# Side-chain changes in a minibinder against a bacterial FMN reductase-like protein

The target is a bacterial NADPH-dependent FMN reductase-like domain-containing protein, or possibly one domain of it: MKKVLILNGSPTGDKGNCAQWIKGLVKLFGKRAEVEVVHLAKASYGPALRKKIESASGLFFVTGTYWDSWGSPLQKLMEDMTELEGSAAFMGKPAAVFVLMHSVGGKGVLSRLQGALSTMGFLIPPMSGMVYSLVSDIALKSASSHAKDFWQKEDAELIVENFLKACDLQVTWTTWPVDKKDPRRKWLK

The starting design is a 64-residue minibinder: MEKPDSEEAWKYLVDIVNSGDSDIAKAQARVLYDAIAELDDPEAKLVKKLLQIIINQKQGEFYQ

The two are predicted to dock like this:
Amino acid sequence: MKKVLILNGSPTGDKGNCAQWIKGLVKLFGKRAEVEVVHLAKASYGPALRKKIESASGLFFVTGTYWDSWGSPLQKLMEDMTELEGSAAFMGKPAAVFVLMHSVGGKGVLSRLQGALSTMGFLIPPMSGMVYSLVSDIALKSASSHAKDFWQKEDAELIVENFLKACDLQVTWTTWPVDKKDPRRKWLK
Amino acid sequence: MEKPDSEEAWKYLVDIVNSGDSDIAKAQARVLYDAIAELDDPEAKLVKKLLQIIINQKQGEFYQ
């Protein structure tokens, strides 16, 4: 009965590496959750998406890596979701993160994104994010005895497990005050 | 850098891939590549191939 919302932050929408990875992620959830995928390059924030975010048991963020940052559709969503700060849509809601990269840069994206999500009020479960890359993919397919020093596709299984465990937590969280009418929001004159 | 063998080079490669800064990672990849240039075992050849992928990454042209 858990509702999981997968948010694809890639500018390639339902095409490209993130979309392909998400197909596998949906299979990993299987019957353990009702999964819905939103490709943010093709779907803007609005009343329909807001309701999906509010009703979700947890959110799974997926993005590529661009100039050491996440995809612009995800950044736009994060800005648009500002109205939800301090609400039950964020507070204590499990958030998991998957970052694709060509070869390098994605670990920094993962770290910064989880930091932002935590400050927004999401619950970041243990072992709830990873990066994956072309370099990792080639290394893992090699005969090297050290190939598994990289994050593996199988680590996504552990991430899904911890994410779903977090969805079962029944904890009341306290939010800090949110002043949406602060007249000092434009302070530079 | 020290003169790593192929096992040490692999460990450095994992650290490089997990760097939070792509410019630093690419610089480290160049240093490691040069440090193992003379190694010729299959694992060293693989590490050099992967380091070349890192060194040649073009930040603004990749789609995810």

Every structure and every effect on binding described here is computed, not measured.

The binder has three helices and a C-terminal tail. Helix 1 lies against the target's His146, Asp149 and Phe150, and helix 2 meets the target's Asp68 and Val104. Helix 3 covers a hydrophobic surface formed by target Val104, Val135, Ile138 and Ala139, while the tail reaches the target loops bearing Trp67 and His102. Each variant is compared with the parent sequence, the best design up to that point, and its changes are kept only if it improves on that parent.

## 1. D21E

Binder Asp21, in the loop after helix 1, sits close to the like charge of target Asp68. Taken on its own, D21E appears neutral for predicted binding. Glutamate adds a methylene group but keeps a negative charge near the same target residue, so any repulsion probably persists. The parent sequence stays.

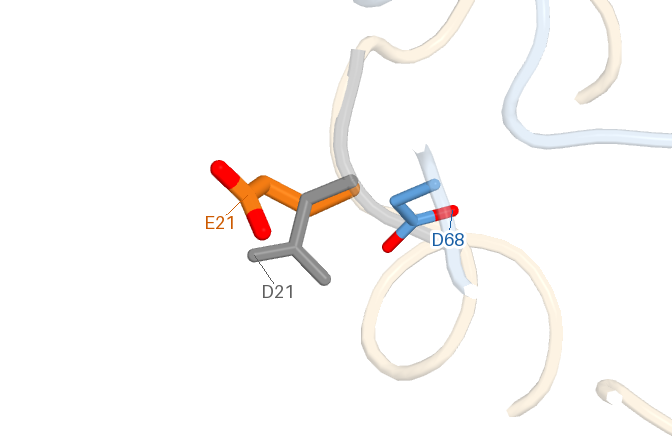
Binder change D21E beside target Asp68, with the old side chain in gray, the new one in orange and the target in blue. These views use one predicted model apiece and draw its polar contacts as dashes; some don't hold up in repeat predictions, and the text doesn't count them.

## 2. E7D, Q52T and F62Y

In the binder, Glu7 of helix 1 rests against target His146, Gln52 of helix 3 has no steady partner, and Phe62 of the tail lies on target His102. Compared with the parent sequence, these changes produce tighter predicted binding, and all three are carried forward.

Binder Asp7 now hydrogen-bonds to target His146, and binder Tyr62 settles against target Pro11. A backbone hydrogen bond also forms between binder Gln59 and target Trp67. The shorter acid may meet the imidazole at a better angle, and the tail may be better seated, but no single change can be credited.

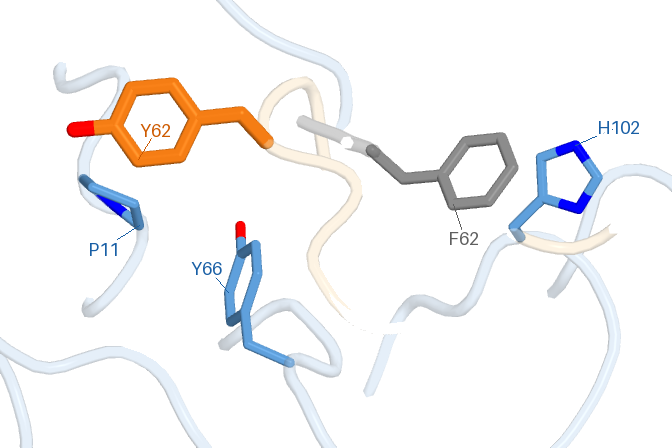
Binder change F62Y with target Pro11, Tyr66 and His102.

## 3. E61S

Glu61, in the binder's tail, only grazes target Thr65 and Tyr66. The computed verdict on E61S is that it is inconsequential, and it is not kept. Serine finds no steady contact, although binder Gln64 gains a hydrogen bond to target Asn17. In this parent, the position seems to need neither glutamate's length nor its charge.

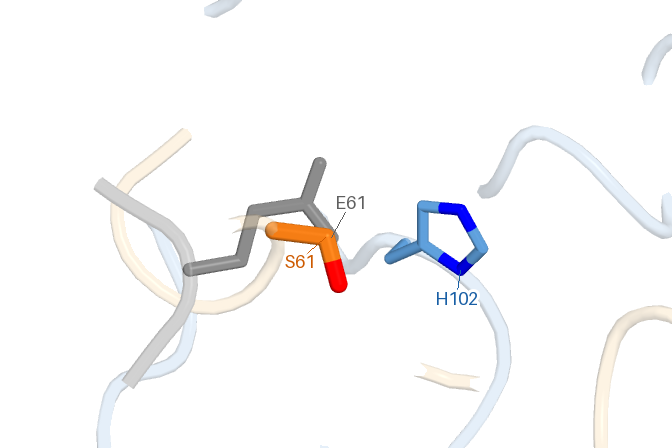
Binder change E61S with target His102.

## 4. A25M, L50Y and G60F

Binder Ala25 in helix 2 sits against target Val104, binder Leu50 in helix 3 covers target Val135 and Ile138, and Gly60 in the tail brushes target Tyr66 and Trp67. Taken together, the changes strongly disfavor predicted binding and are discarded.

The variant cannot be placed reliably on the target, so there are no new contacts to interpret. All three side chains grow, which makes crowding plausible, but the responsible position is unknown.

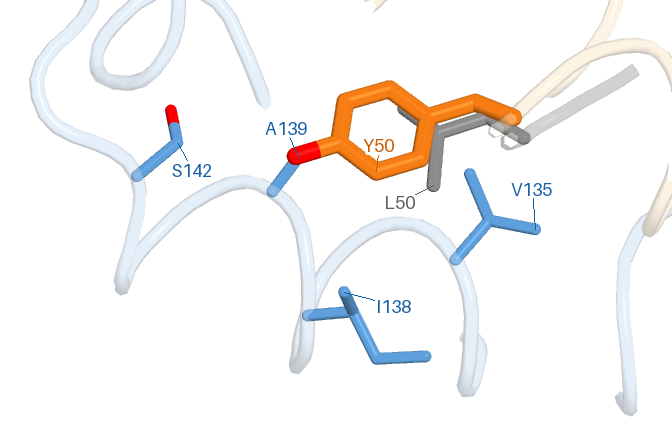
Binder change L50Y with target Val135, Ile138, Ala139 and Ser142.

## 5. A25E, E43R and I54L

The binder's Ala25 and Ile54 both touch target Val104, while its Glu43, in helix 3, hydrogen-bonds to target Ser144. Relative to the parent sequence, this variant gives far looser predicted binding and is dropped.

Again no dependable bound arrangement emerges. Burying a carboxylate against valine could be costly, as could reversing the charge at binder position 43 or altering the branching at 54. These possibilities cannot be separated here.

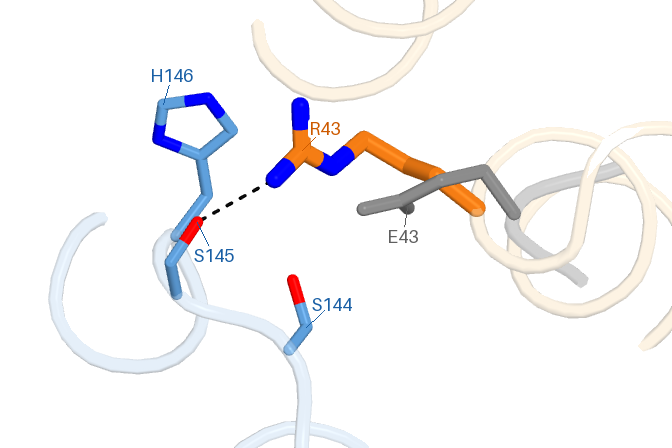
Binder change E43R with target Ser144, Ser145 and His146.

## 6. E61L

Binder Glu61, in light contact with target Thr65 and Tyr66, becomes hydrophobic. The prediction finds E61L detrimental, so glutamate stays. Leucine merely skims target Tyr66, and the contacts do not explain the loss. Since serine is tolerated, this part of the tail may prefer a polar side chain.

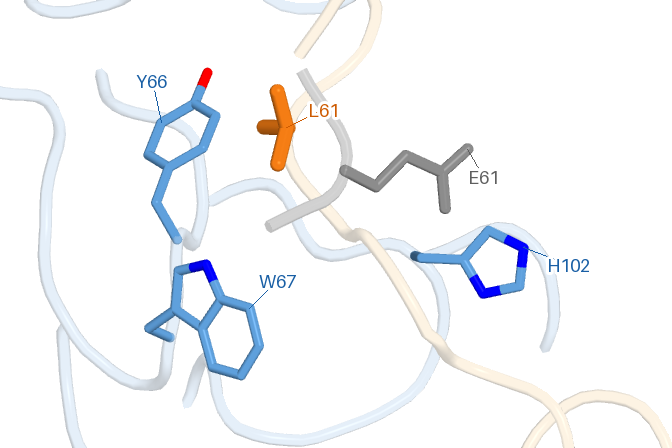
Binder change E61L with target Tyr66, Trp67 and His102.

## 7. S22H, Y63S and Q64L

Binder Ser22, in helix 2, hydrogen-bonds to target Asp68 through both backbone and side chain and touches target Val104. In the tail, the backbone of Tyr63 bonds to target Asn17, and Gln64 bonds to target Ser10, Thr65, Tyr66 and His102. As a group, the changes appear to disfavor binding in the model and are not kept.

Binder His22 retains hydrogen bonding to target Asp68, though not through its backbone, and the new Ser63 and Leu64 scarcely reach target Asn17. Leucine cannot replace an amide's hydrogen bonds, and the loss of the tail's polar network is one likely contributor.

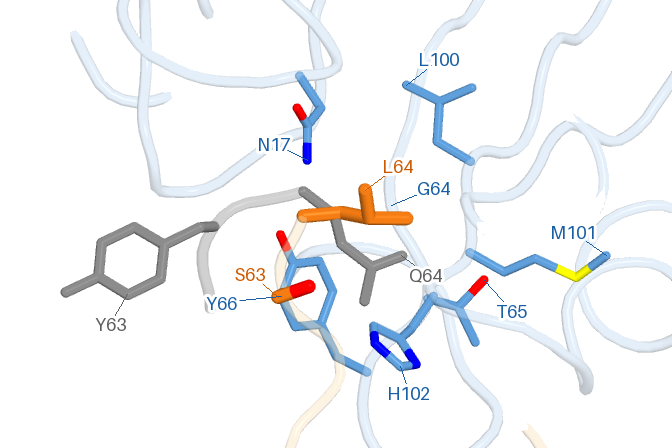
Binder changes Q64L and Y63S with target Asn17, Gly64, Thr65, Tyr66, Leu100, Met101 and His102.

## 8. L50V

Binder Leu50 spans target Val135 and Ile138. Compared with the parent sequence, L50V produces looser predicted binding, so leucine stays. Valine reaches only target Val135, binder Ile53 loses contact with that residue, and the backbone bond from binder Gln59 to target Trp67 disappears. Valine is probably too short to cover this hydrophobic patch.

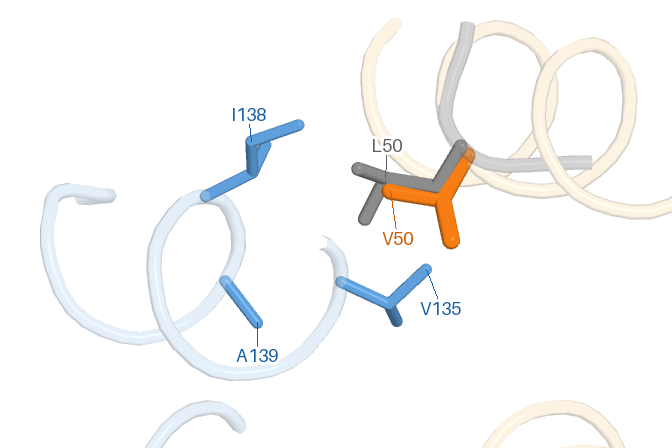
Binder change L50V with target Val135, Ile138 and Ala139.

## 9. D7Y, N18K and I54V

Binder Asp7 hydrogen-bonds to target His146, binder Asn18 in helix 1 grazes target Lys107 and Trp151, and binder Ile54 in helix 3 rests on target Val104. The computed verdict on this variant is detrimental, and the parent sequence stands.

The new Tyr7 lies against target His146 without the hydrogen bond, while the binder's Lys18 and Val54 touch target Trp151 and Val104, respectively. Binder Trp10 gains contacts too. The missing bond may outweigh these additions, though this variant alone cannot assign the loss.

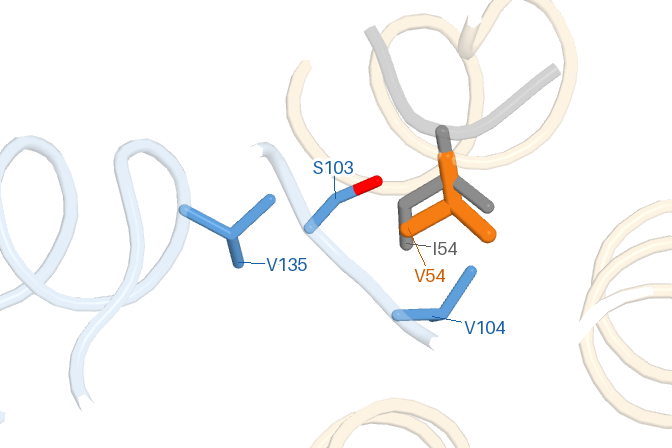
Binder change I54V with target Ser103, Val104 and Val135.

## 10. Y62L

Binder Tyr62 lies against target Pro11. By itself, Y62L appears to disfavor predicted binding and is set aside. Leucine makes no lasting contact with the target. Aromatic rings often stack well on proline, and a smaller, branched side chain probably lacks the necessary reach and flat face.

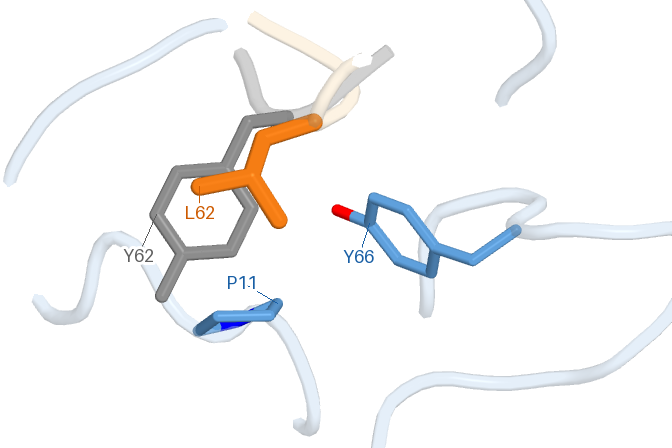
Binder change Y62L with target Pro11 and Tyr66.

## 11. I54V

Binder Ile54, which touches target Val104, is now shortened alone. Against the parent sequence, I54V produces tighter predicted binding and is carried forward.

Valine keeps the contact, and its surroundings adjust. Binder Val17 reaches target Val135, binder Gln57 shifts from target His102 onto Val104, and the backbone of binder Lys58 bonds to target His102. Some contacts are lost, including that of binder Ser22 with target Val104, but removing one carbon may let helix 3 settle more comfortably. The loss in variant 9 thus points to D7Y, N18K or their combination with valine.

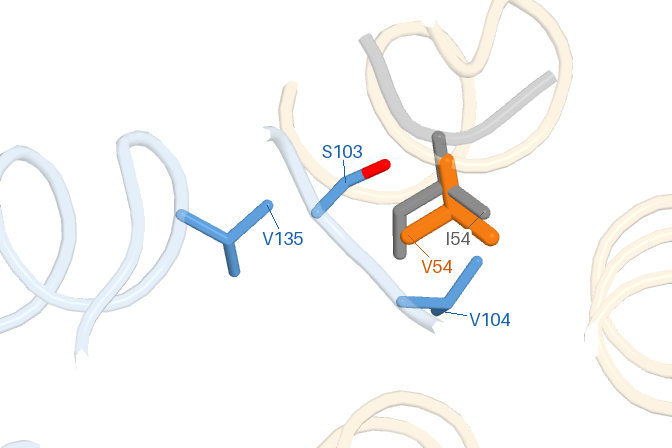
Binder change I54V among target Ser103, Val104 and Val135.

## 12. S22R, E43D and Y62L

The binder's Ser22 and Glu43 bond to target Asp68 and Ser144, respectively. In the new parent sequence, binder Tyr62 lies among target Leu100, His102, Tyr132, Ser133 and Leu134. Together, the changes strongly disfavor modelled binding and are discarded.

The binder shifts on the target. Its Arg22 forms a salt bridge with target Asp68 and its Asp43 still bonds to target Ser144, but its Leu62 touches only target Tyr66. The salt bridge does not rescue the variant, perhaps because of the lost aromatic packing or the room arginine requires.

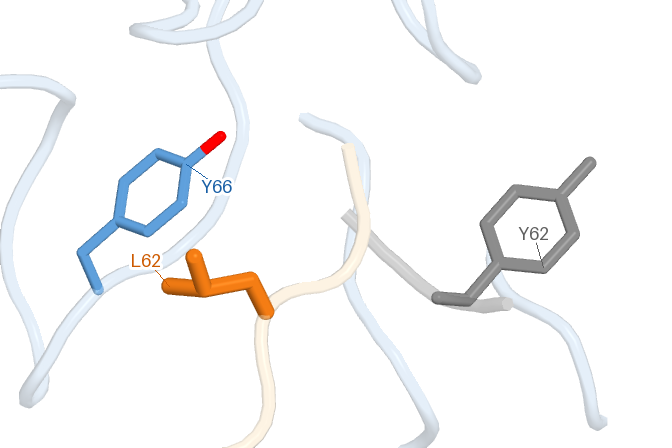
Binder change Y62L with target Tyr66, the old binder superimposed on the new pose.

## 13. D34E, E43L and Y63D

Binder Asp34, in helix 2, has no steady target contact. Binder Glu43 bonds to target Ser144, and binder Tyr63 brushes target Asn17 and Leu134. The variant is computed to be detrimental and is not kept.

The binder's Glu34 remains unengaged, its Leu43 cannot make the hydrogen bond, and its Asp63 only grazes target Asn17. Helix 1 also loses some packing against target Val135, Ser144 and Phe150. Removing the polar anchor at binder position 43 may contribute.

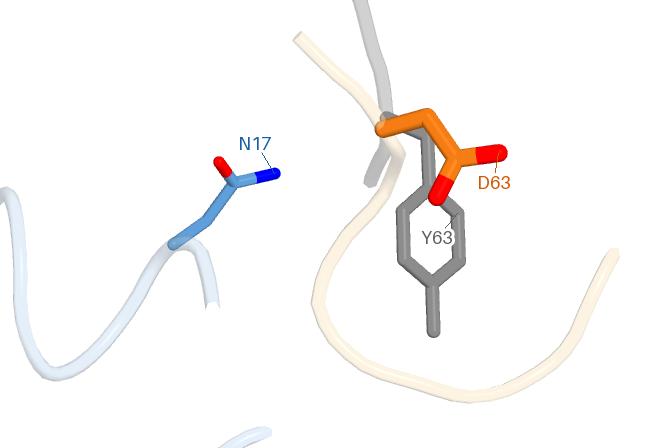
Binder change Y63D with target Asn17.

## 14. I24V, E43L and Y63D

The same changes to binder Glu43 and Tyr63 now accompany one at Ile24, a helix 2 residue with no steady target contact. In combination, they appear to disfavor predicted binding, and the parent sequence stays.

Binder Val24 finds no partner, and the bond from binder position 43 to target Ser144 is again lost, although binder Tyr62 gains contacts with target Asn17 and Asp137. The recurring loss implicates E43L, Y63D or both.

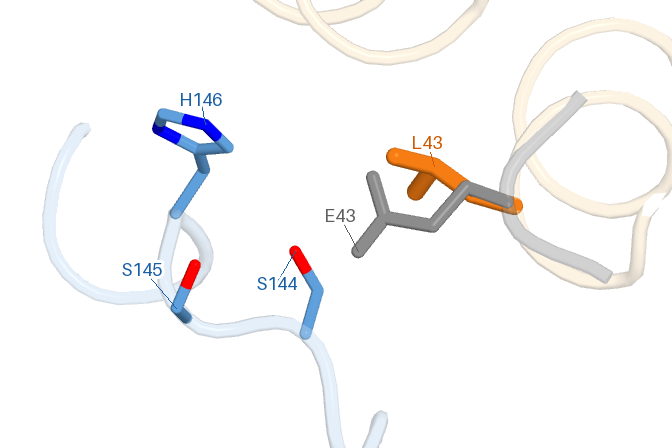
Binder change E43L with target Ser144, Ser145 and His146.

## 15. V17H

Binder Val17, in helix 1, touches target Val135 and Phe150. Compared with the parent sequence, V17H produces tighter predicted binding and is carried forward.

Histidine keeps both contacts, extends to target Met101 and Ser133, and hydrogen-bonds to that serine. Its ring probably fills space that valine leaves open while offering the hydroxyl a polar partner. In the tail, binder Tyr63 takes over from Tyr62 against target Leu100, Tyr132 and Ser133.

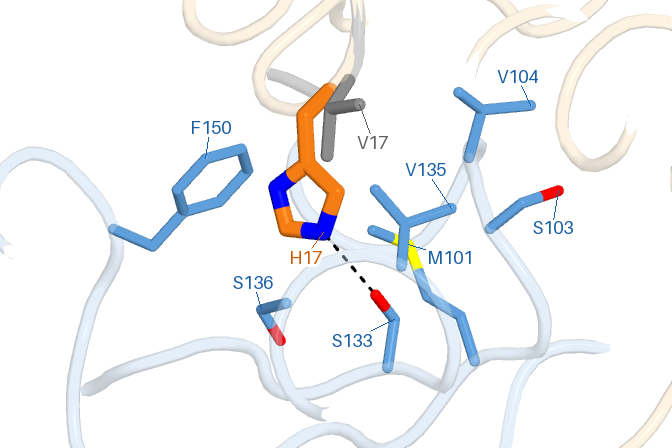
Binder change V17H with target Met101, Ser103, Val104, Ser133, Val135, Ser136 and Phe150.

## 16. D7N, D21M and Y62S

Binder Asp7 bonds to target His146, and binder Asp21 remains near target Asp68. Binder Tyr62 rests on target His102 and shares a backbone hydrogen bond with target Leu134. The predicted verdict is detrimental, and the changes are dropped.

Binder Asn7 preserves the bond to target His146, and binder Met21 removes the like-charge pairing. Binder Ser62, however, gives up both of tyrosine's contacts and bonds to target Tyr66 instead. Loss of the ring is a plausible cause, consistent with Y62L, but it is not isolated here.

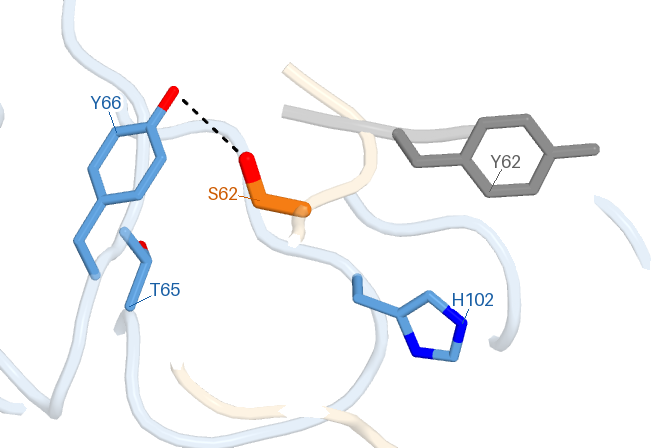
Binder change Y62S with target Thr65, Tyr66 and His102, the old binder superimposed on the new pose.

## The final design and what the target favors

Variant 15 is the best overall and is predicted to bind far better than the starting design. It carries E7D, V17H, Q52T, I54V and F62Y: MEKPDSDEAWKYLVDIHNSGDSDIAKAQARVLYDAIAELDDPEAKLVKKLLTIVINQKQGEYYQ

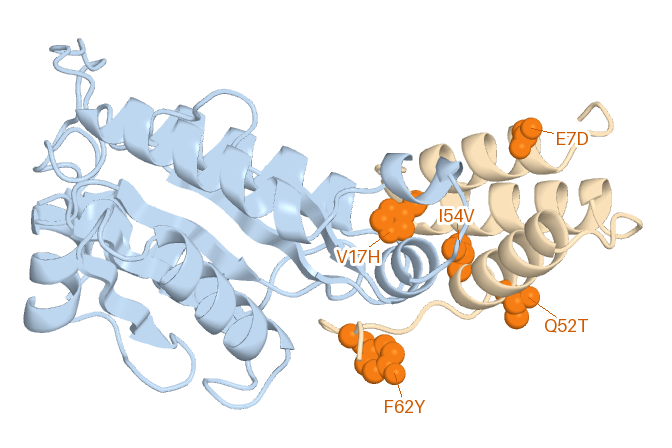
The final complex, with the target in pale blue, the binder in pale orange and the side chains that differ from the start as orange spheres.

The predictions favor closely fitted hydrophobic packing. The binder's Trp10, Leu13 and Val14, none of them varied, cover target Phe150. Its Leu50 and Ile53 cover the patch around target Val135, and its Ala25 and Val54 meet target Val104. Preferred size depends on the site: leucine outperforms valine at 50, whereas valine outperforms isoleucine at 54. At 17, histidine is favored, apparently because it combines packing with a hydrogen bond to target Ser133.

Around this core, the favored design keeps hydrogen bonds from its Asp7, Ser22 and Glu43 to target His146, Asp68 and Ser144, respectively, although these positions are only varied alongside others. The tail does best with a polar residue at 61 and an aromatic one at 62, but its partners shift between models and are less certain.

The predictions disfavor leucine at binder position 61 or 62, combinations that strip away polar anchors or Tyr63, and especially combinations that put bulk or charge into the closely packed region around binder positions 25 and 50.